The target is a phosphatidylethanolamine-binding protein from Acetobacteraceae.

Target sequence: MGVMTVTLAMAPGPGFPEGSPAHRYILALALDGDGRPDAPAWIADEEPWPAMRIRPGETDIRGDVQYDEDSGWSLRFFNQADDRSDAPATGLTVHETLRPGAYVTVNEPEGEARSFRVVGVEAV

Starting binder sequence: GIKTFTITDPSLAARILEAVENGQDAEVREEFPLIEVSFERDGDSLVIVFDMSLVDPDDPNIDIQQEKKEFLRAIFKLGEAQ

This is the structural model for those sequences.
Amino acid sequence: MGVMTVTLAMAPGPGFPEGSPAHRYILALALDGDGRPDAPAWIADEEPWPAMRIRPGETDIRGDVQYDEDSGWSLRFFNQADDRSDAPATGLTVHETLRPGAYVTVNEPEGEARSFRVVGVEAV
Amino acid sequence: GIKTFTITDPSLAARILEAVENGQDAEVREEFPLIEVSFERDGDSLVIVFDMSLVDPDDPNIDIQQEKKEFLRAIFKLGEAQ
Repeated sequence: MGVMTVTLAMAPGPGFPEGSPAHRYILALALDGDGRPDAPAWIADEEPWPAMRIRPGETDIRGDVQYDEDSGWSLRFFNQADDRSDAPATGLTVHETLRPGAYVTVNEPEGEARSFRVVGVEAV
Repeated sequence: GIKTFTITDPSLAARILEAVENGQDAEVREEFPLIEVSFERDGDSLVIVFDMSLVDPDDPNIDIQQEKKEFLRAIFKLGEAQ
């Protein structure tokens, strides 16, 4: 089972009443038979699952997907060139099968939870 | 504190438990000496019970989340063909 590229774009919400196609997350995720992120696959995969955050007017930042059985799925973003993360995690809450049109809640550490819409799911 | 990870695939759970009964978890314990682990059967599932309290979260050379992932991956590998 290979990883997919899942692209998220900001859905309508506070400050962005029509959403924002320029605010994006691009995630590498293996998906299970129900189209949800696959925790056993994450554990078994020796390679990291890359993540990228894209915001207008800011340098894109890179990170990876993390899983914890108590806190669930999250993204950690690197503020340096090395592999270490020293920023608080960005939470991901997946409510449904990840297909175009589905919604994912993104919980940034010091911001409000925001709804993002899946705009693409592509095999690499 | 004490953490758990449950392996719900019956075939994988059975193979890992057999490897542990054969003493093959000794290699994982040697690779990860600061992580204490025990294994509990729950029906057809295997519960990995582990404690990372001795792993220093402030050590600049340690990524706690990566260490946990590598530890769990080493446990999963016990269920691969021997």

The structures here are computed rather than measured, so every effect on binding is a prediction.

Step 1. The binder's T4 hydrogen-bonds to target E69, its Q65 rests against target Q66, and its F76 covers target P40 and I43. What does T4V+Q65D+F76L do?

Result: Predicted affinity is about unchanged, and the starting design remains the running best. L76 keeps both nonpolar contacts, but V4 only grazes target E69, D65 has no lasting partner, and binder F5 loses its backbone hydrogen bond to E69. New salt bridges from binder K3 to target E69 and D70 may offset these losses.

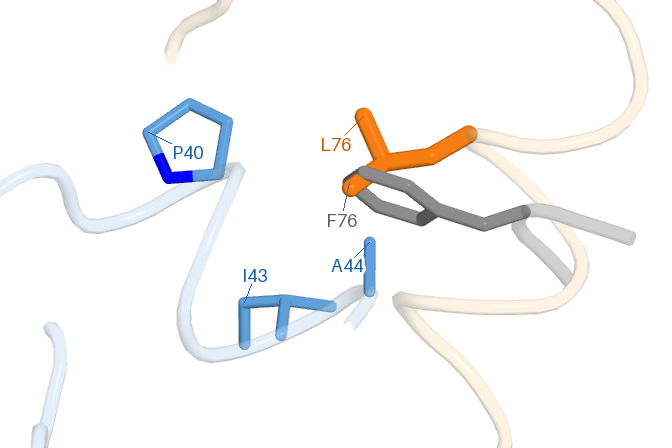
F76L beside target P40, I43 and A44, with the old side chain in gray, the new one in orange and target residues in blue. Here and below, any dashes link polar atoms that lie close in one sampled model; the text goes by what most predictions agree on, which may be fewer bonds.

Step 2. What follows from F5R+Q66Y+K69Y? Binder F5 lies against target I43 and Y67 and makes a backbone hydrogen bond to E69, while binder Q66 brushes target R76. Binder K69 contacts target W42 and I43 and hydrogen-bonds to the backbone of W42 and D45.

Result: The variant ranks worse and cannot be placed reliably on the target. Arginine may be a poor partner for nonpolar I43, and tyrosine lacks the ammonium group that lysine offers to backbone oxygens.

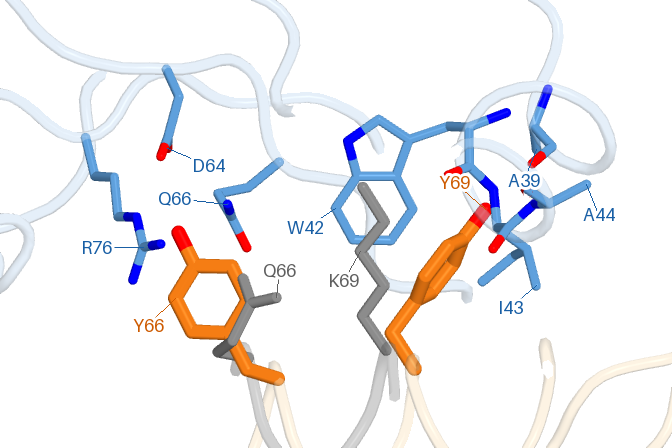
K69Y+Q66Y overlaid on the earlier pose, with target residues including W42, I43 and R76.

Step 3. Neither A26, in the binder's second helix, nor D42, in its second strand, stays in contact with the target. How does A26V+D42R fare?

Result: Predicted affinity increases greatly, making this the running best. The new residues have no regular target partners either, and binder F5 loses its backbone hydrogen bond to target E69. The contacts do not explain the gain; an effect on the binder's fold or overall charge is possible.

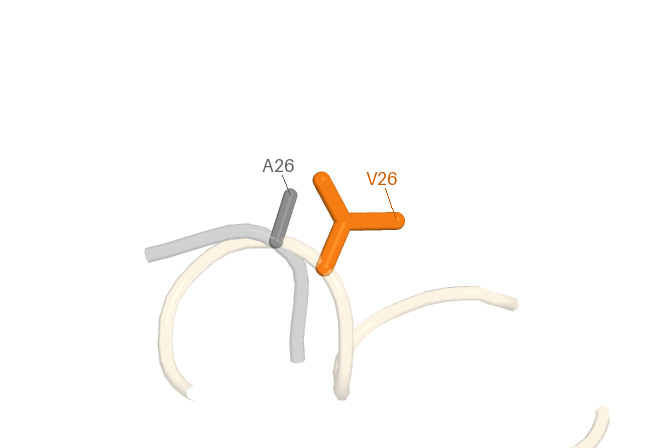
A26V, with no target residue near enough to draw.

Step 4. Binder K3 now forms a salt bridge with target D68, binder F5 touches target A39, I43 and Y67, and binder Q65 meets target Q66. What is the effect of K3Y+F5W+Q65T?

Result: The predicted effect is strongly negative, and the binding arrangement becomes uncertain. Tyrosine removes a positive charge beside an acidic stretch of the target, and tryptophan may be too bulky for position 5, though neither cause is isolated.

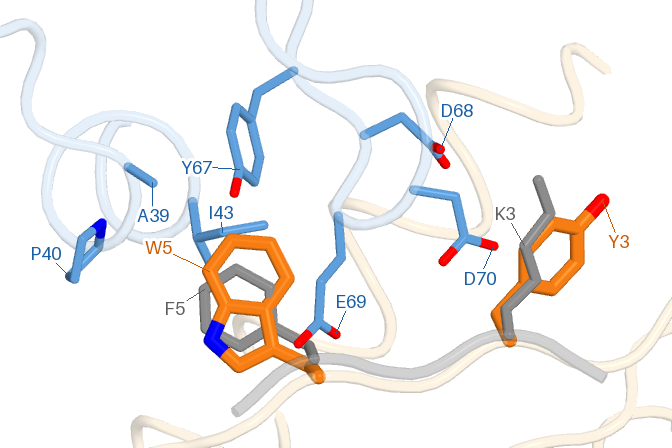
F5W+K3Y near target I43, Y67, D68 and E69.

Step 5. In the binder's loops, I2 lightly touches target D70, P60 makes a backbone hydrogen bond to target R84, and D63 forms a salt bridge with target R76. What happens with I2P+P60V+D63F?

Result: This design ranks far worse, with no dependable model of the complex. Phenylalanine cannot preserve the salt bridge, and adding one proline while removing another may alter the backbone's shape.

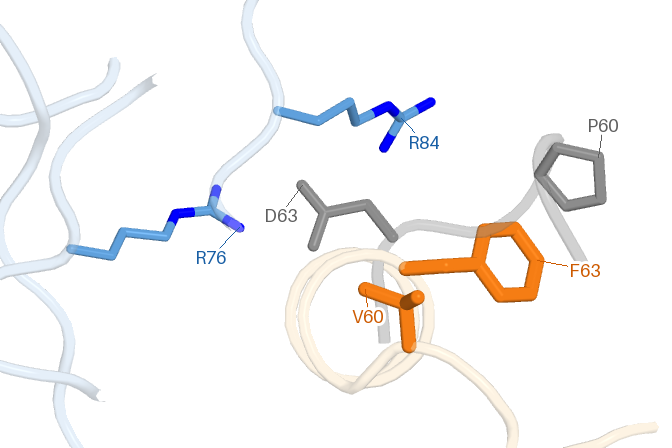
D63F+P60V superimposed on the earlier pose, beside target R76 and R84.

Step 6. Binder F5, K69 and L72 all touch target I43, and K69 also hydrogen-bonds to the nearby target backbone. How does F5I+K69R+L72R compare with the running best?

Result: It is predicted to bind much more weakly, and its position on the target is unresolved. A plausible cause is the charge that L72R brings to a hydrophobic contact, although the other mutations may also disturb the fit around I43.

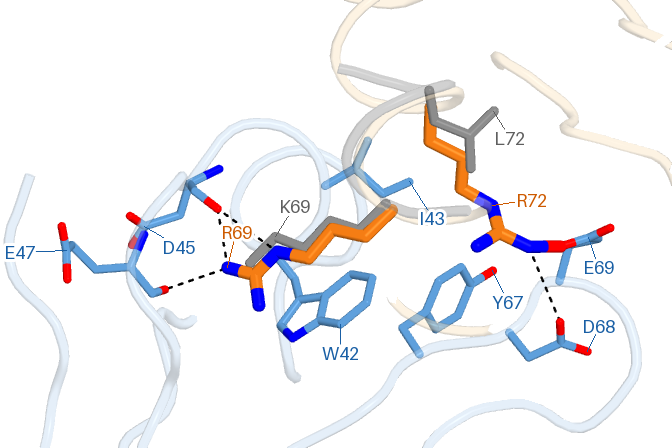
K69R+L72R among target residues including W42, I43, D45 and Y67.

Step 7. What does F5Y+S38E+Q65F bring? On the binder, F5 sits against target A39, I43 and Y67, S38 has no regular target partner, and Q65 touches target Q66.

Result: The modelled interface improves, and all three mutations are carried forward. Y5 retains the contacts with target I43 and Y67, F65 lies against both target Q66 and R76, and E38 stays unengaged. The broad ring at position 65 may provide extra packing, but its share of the gain is unknown.

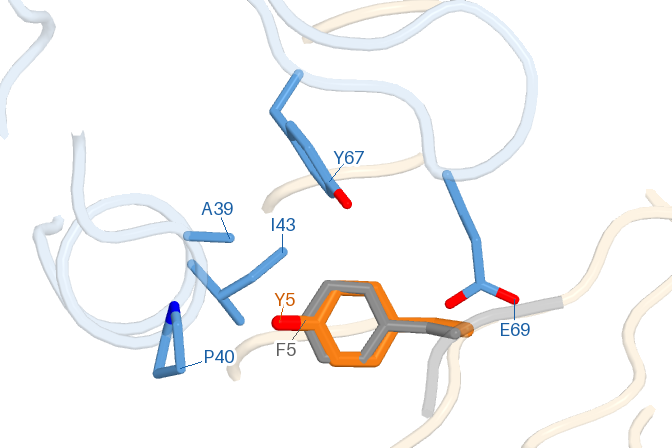
F5Y with target A39, P40, I43, Y67 and E69.

Step 8. Binder T4 hydrogen-bonds to target E69, binder Y5 rests on target I43 and Y67, and binder S11 makes no lasting target contact. Where does T4V+Y5L+S11E rank?

Result: It ranks far worse, and no trustworthy pose emerges. T4V is tolerated in the combination of step 1, so suspicion falls more on Y5L, whose smaller side chain may cover the I43 and Y67 surface less well than a ring.

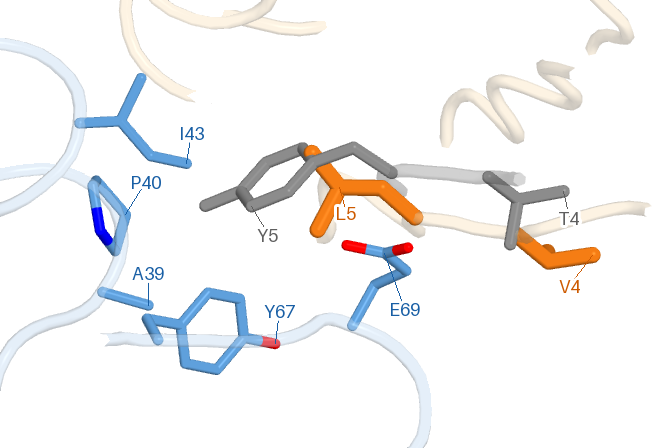
Y5L+T4V next to target I43, Y67 and E69.

Step 9. The binder's loop residues L54, D58 and N61 all lack persistent contacts with the target. What comes of L54G+D58N+N61D?

Result: The variant is predicted to bind more tightly and becomes the running best. None of the replacements gains a steady partner, so the contacts leave the reason open. The mutations might help shape the loop that runs past target R84.

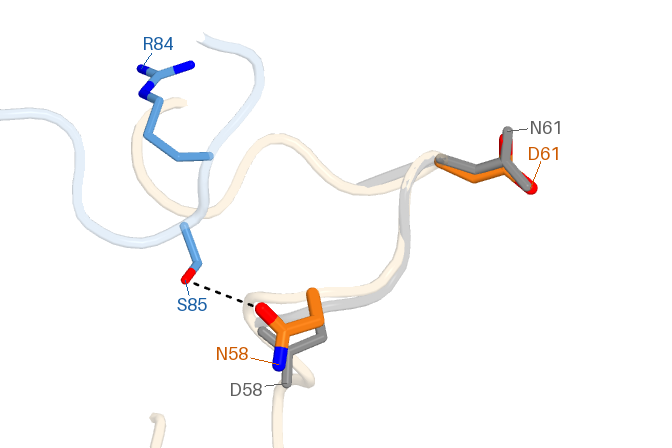
D58N+N61D near target R84 and S85.

Step 10. Binder F65 lies against target Q66 and R76, whereas binder Q24 and E70 have no consistent target contacts. How does the design respond to Q24L+F65D+E70A?

Result: The predicted effect is positive, and the running best takes on these mutations. D65 keeps both contacts and adds a salt bridge to target R76. L24 and A70 remain unengaged, and binder K69 stops touching target I43. The new charge pair is a likely contributor, but aspartate forms no such bridge in step 1, so its value seems to depend on the rest of the binder.

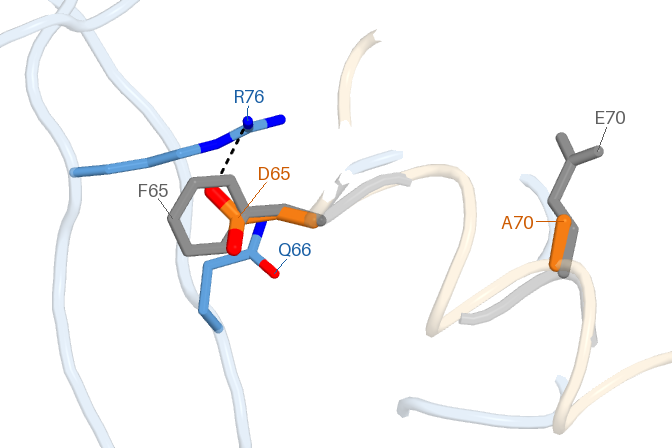
F65D+E70A with target Q66 and R76.

Step 11. What happens with K3N+R73T+F76W? Binder K3 pairs with target D68, and binder F76 covers target P40 and I43. Binder R73 runs along target I43, A44 and E46, with a hydrogen bond to the A44 backbone and a salt bridge to E46.

Result: Predicted affinity decreases sharply, leaving the binder's placement in doubt. Removing two positive partners for the target's acidic residues is probably costly, and tryptophan may crowd the surface at P40.

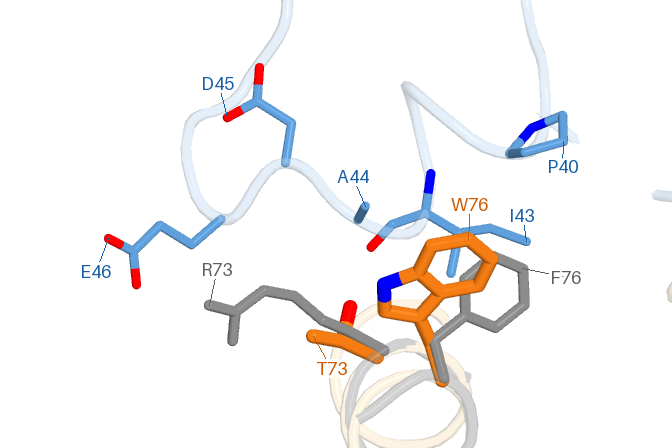
F76W+R73T laid over the earlier pose, near target P40, I43, A44 and E46.

Step 12. The binder's Y5 contacts target I43 and Y67, and its D63 forms a salt bridge with target R76. What does Y5F+D63I do?

Result: The design ranks far worse and has no reliable pose. Phenylalanine at position 5 supports a defined interface in earlier designs, which points toward the lost charge at position 63, as in step 5. A cost from Y5F cannot be excluded.

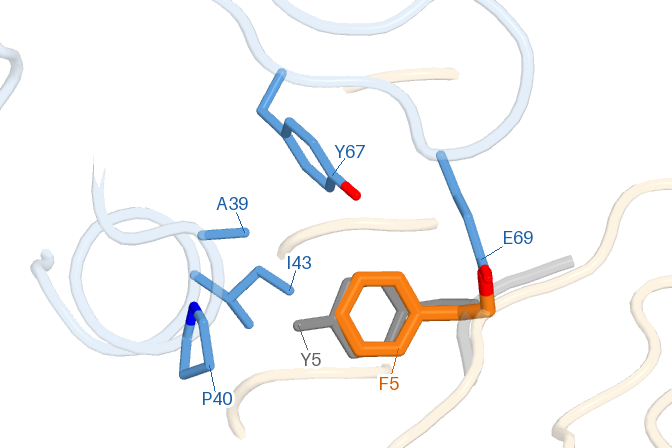
Y5F beside target A39, I43 and Y67.

Step 13. Binder D65 touches target Q66 and pairs with target R76, while binder E21 and D56 have no stable target partners. How does E21R+D56N+D65F fare?

Result: The modelled interface deteriorates. F65 still touches target Q66 and R76 but cannot form the salt bridge, and R21 and N56 add no lasting contact. This mirrors step 10 and strengthens the case for aspartate, although both comparisons include other mutations.

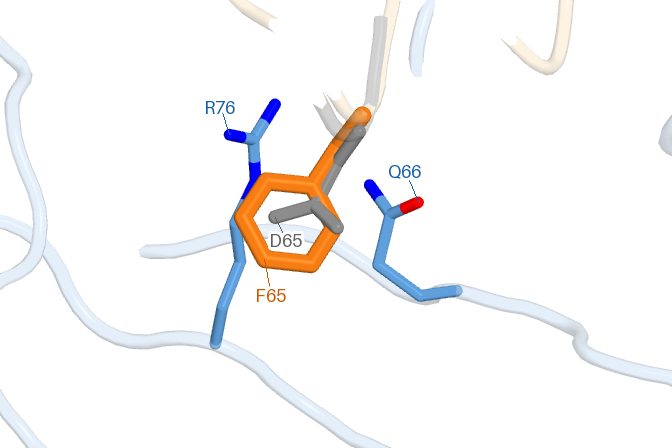
D65F alongside target Q66 and R76.

Step 14. What is the outcome of I62T+L72K+F76Y? On the binder, I62 makes a backbone hydrogen bond to target R84, L72 leans on target I43, and F76 meets both I43 and P40.

Result: Binding is predicted to be much weaker, with no clear docking geometry. All three replacements are more polar, and the lysine charge and tyrosine hydroxyl may be hard to bury against the target's nonpolar patch.

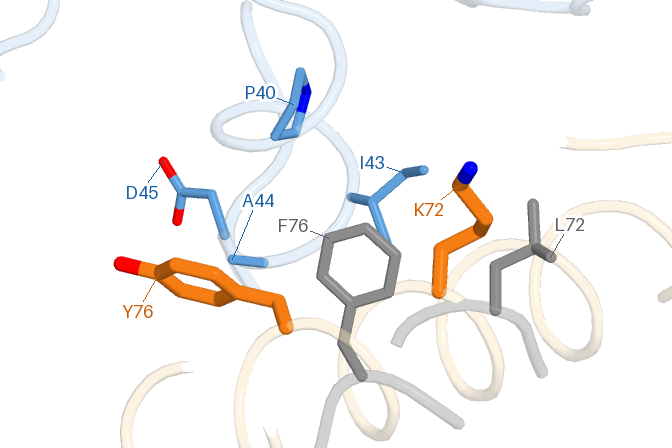
F76Y+L72K overlaid on the earlier pose, with target P40, I43, A44 and D45.

Step 15. Binder Y5 and F76 share target I43, also reaching target Y67 and P40 respectively, and binder D65 touches target Q66 and pairs with R76. What follows from Y5L+D65E+F76L?

Result: The modelled interface deteriorates markedly, and the binder shifts. L76 keeps its contacts, but L5 loses target Y67. E65 loses the salt bridge and lies near target D68, where like charges probably repel. Binder K3 trades target D68 for E69 and D70, while binder T4 and the T6 backbone lose their hydrogen bonds to E69. Even modest changes in side-chain shape can apparently rearrange this interface.

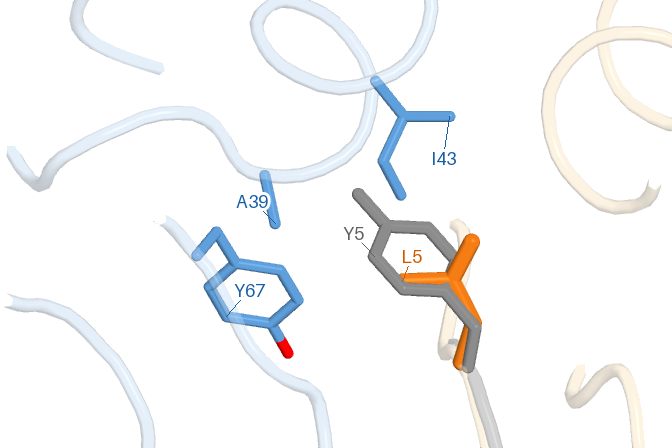
Y5L near target A39, I43 and Y67, with the old binder superimposed on the new pose.

Step 16. Binder L72 touches target I43, and binder R73 contacts target I43, bonds to the A44 backbone and pairs with E46. How does L72F+R73K compare?

Result: The predicted effect is strongly negative, and the model cannot place the binder with confidence. Since hydrophobicity and charge are preserved, shape may be the issue: phenylalanine is bulkier than leucine, and lysine lacks arginine's broad hydrogen-bonding group.

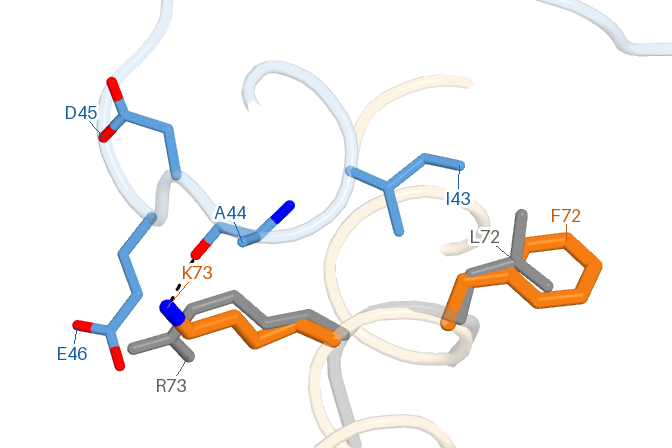
R73K+L72F beside target I43, A44, D45 and E46.

Step 17. Binder K69 lies against target W42 and hydrogen-bonds to the backbone of W42, D45 and E47, while binder L72 contacts target I43. What does K69F+L72Y produce?

Result: There is a large decrease in predicted affinity, and the pose is uncertain. Phenylalanine's side chain cannot donate lysine's hydrogen bonds, and two new rings may be too much for the space beside this target helix.

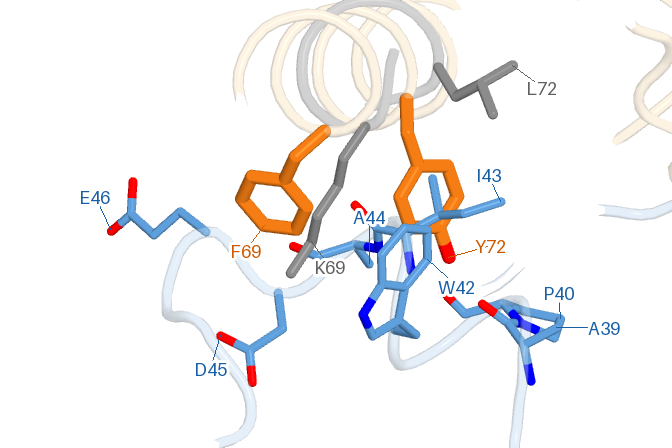
K69F+L72Y placed on the earlier pose, with target residues including W42, I43 and D45.

Step 18. How does Y5F+P57E+D65Q rank? Binder Y5 touches target I43 and Y67, binder P57 has no regular target partner, and binder D65 meets target Q66 and forms a salt bridge with R76.

Result: It ranks far worse. F5 still contacts target I43 and Y67 and adds A39, E57 stays unengaged, and Q65 touches only target Q66. The lost interaction with R76 is the most visible explanation, though removing the tyrosine hydroxyl or the loop proline could contribute.

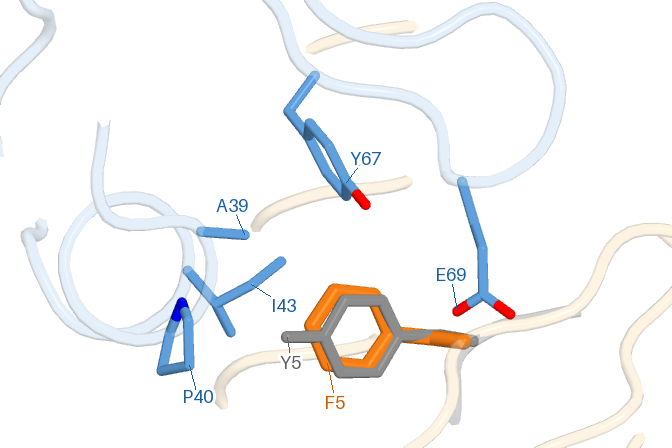
Y5F with target A39, P40, I43, Y67 and E69.

Step 19. Binder Y5 rests on target I43 and Y67, and binder T6 hydrogen-bonds to target E69 through both backbone and side chain. Binder K68 bonds to the backbone of target Y67 and pairs with target D68. What is the effect of Y5L+T6R+K68R?

Result: The variant is predicted to bind far more weakly. L5 touches target E69 in place of I43 and Y67, R6 has no lasting partner, and binder T4 loses its bond to E69. R68 keeps lysine's interactions and adds a hydrogen bond to target Q66, and binder K3 gains a salt bridge to target D70. The losses along the first strand appear to outweigh these additions.

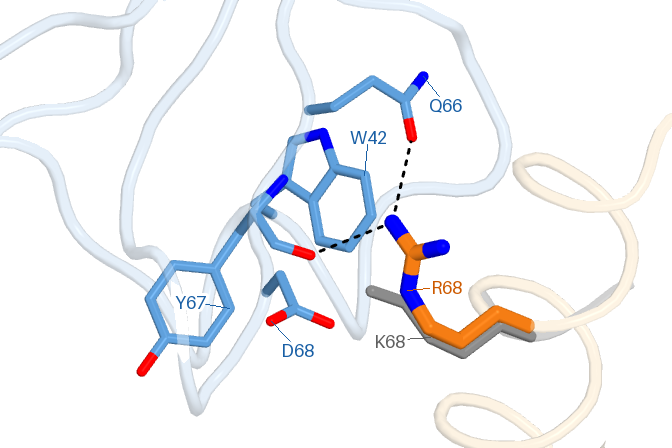
K68R near target W42, Q66, Y67 and D68.

The best design overall comes from step 10 and accumulates the mutations of steps 3, 7, 9 and 10. Relative to the start, it carries F5Y+Q24L+A26V+S38E+D42R+L54G+D58N+N61D+Q65D+E70A. It ranks far better than the starting design, and its interface is modelled with confidence.

Final binder sequence: GIKTYTITDPSLAARILEAVENGLDVEVREEFPLIEVEFERRGDSLVIVFDMSGVDPNDPDIDIDQEKKAFLRAIFKLGEAQ

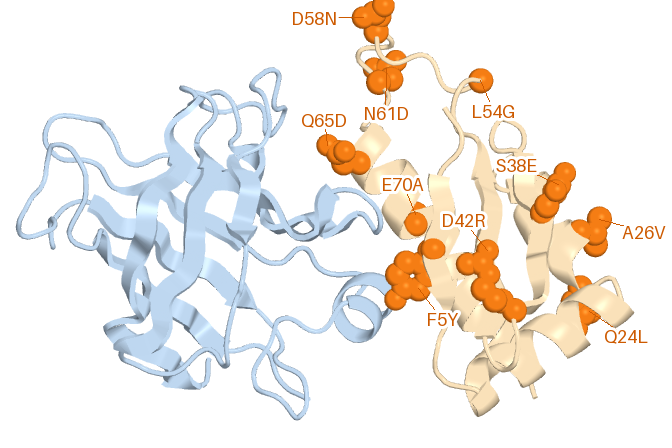
The whole final complex, with the target in pale blue, the binder in pale orange and side chains that differ from the start as orange spheres.

What does this target want from a binder? The predictions favor nonpolar cover for target P40, I43 and Y67, supplied by an aromatic ring at binder position 5, leucine at 72 and phenylalanine at 76. Tyrosine and phenylalanine both fit at 5, with tyrosine in the best design, and leucine can keep the contacts at 76.

Around that patch, they favor complementary charges and hydrogen bonds. Binder K3 and K68 pair with target D68, binder R73 with target E46, and binder D63 and D65 with target R76. Lysine at binder position 69 bonds to the backbone at the end of the target helix, threonines at 4 and 6 hold target E69, and the binder's backbone at 60 and 62 meets target R84.

The predictions disfavor combinations that put charge or extra bulk at binder position 72, put arginine, tryptophan or an aliphatic residue at 5, enlarge the ring at 76, or replace K69, R73 or either aspartate facing target R76. Because the mutations come in groups, these preferences remain inferences. Positions outside the interface also deserve attention, since the one large predicted gain in a single step comes from residues with no lasting target contact.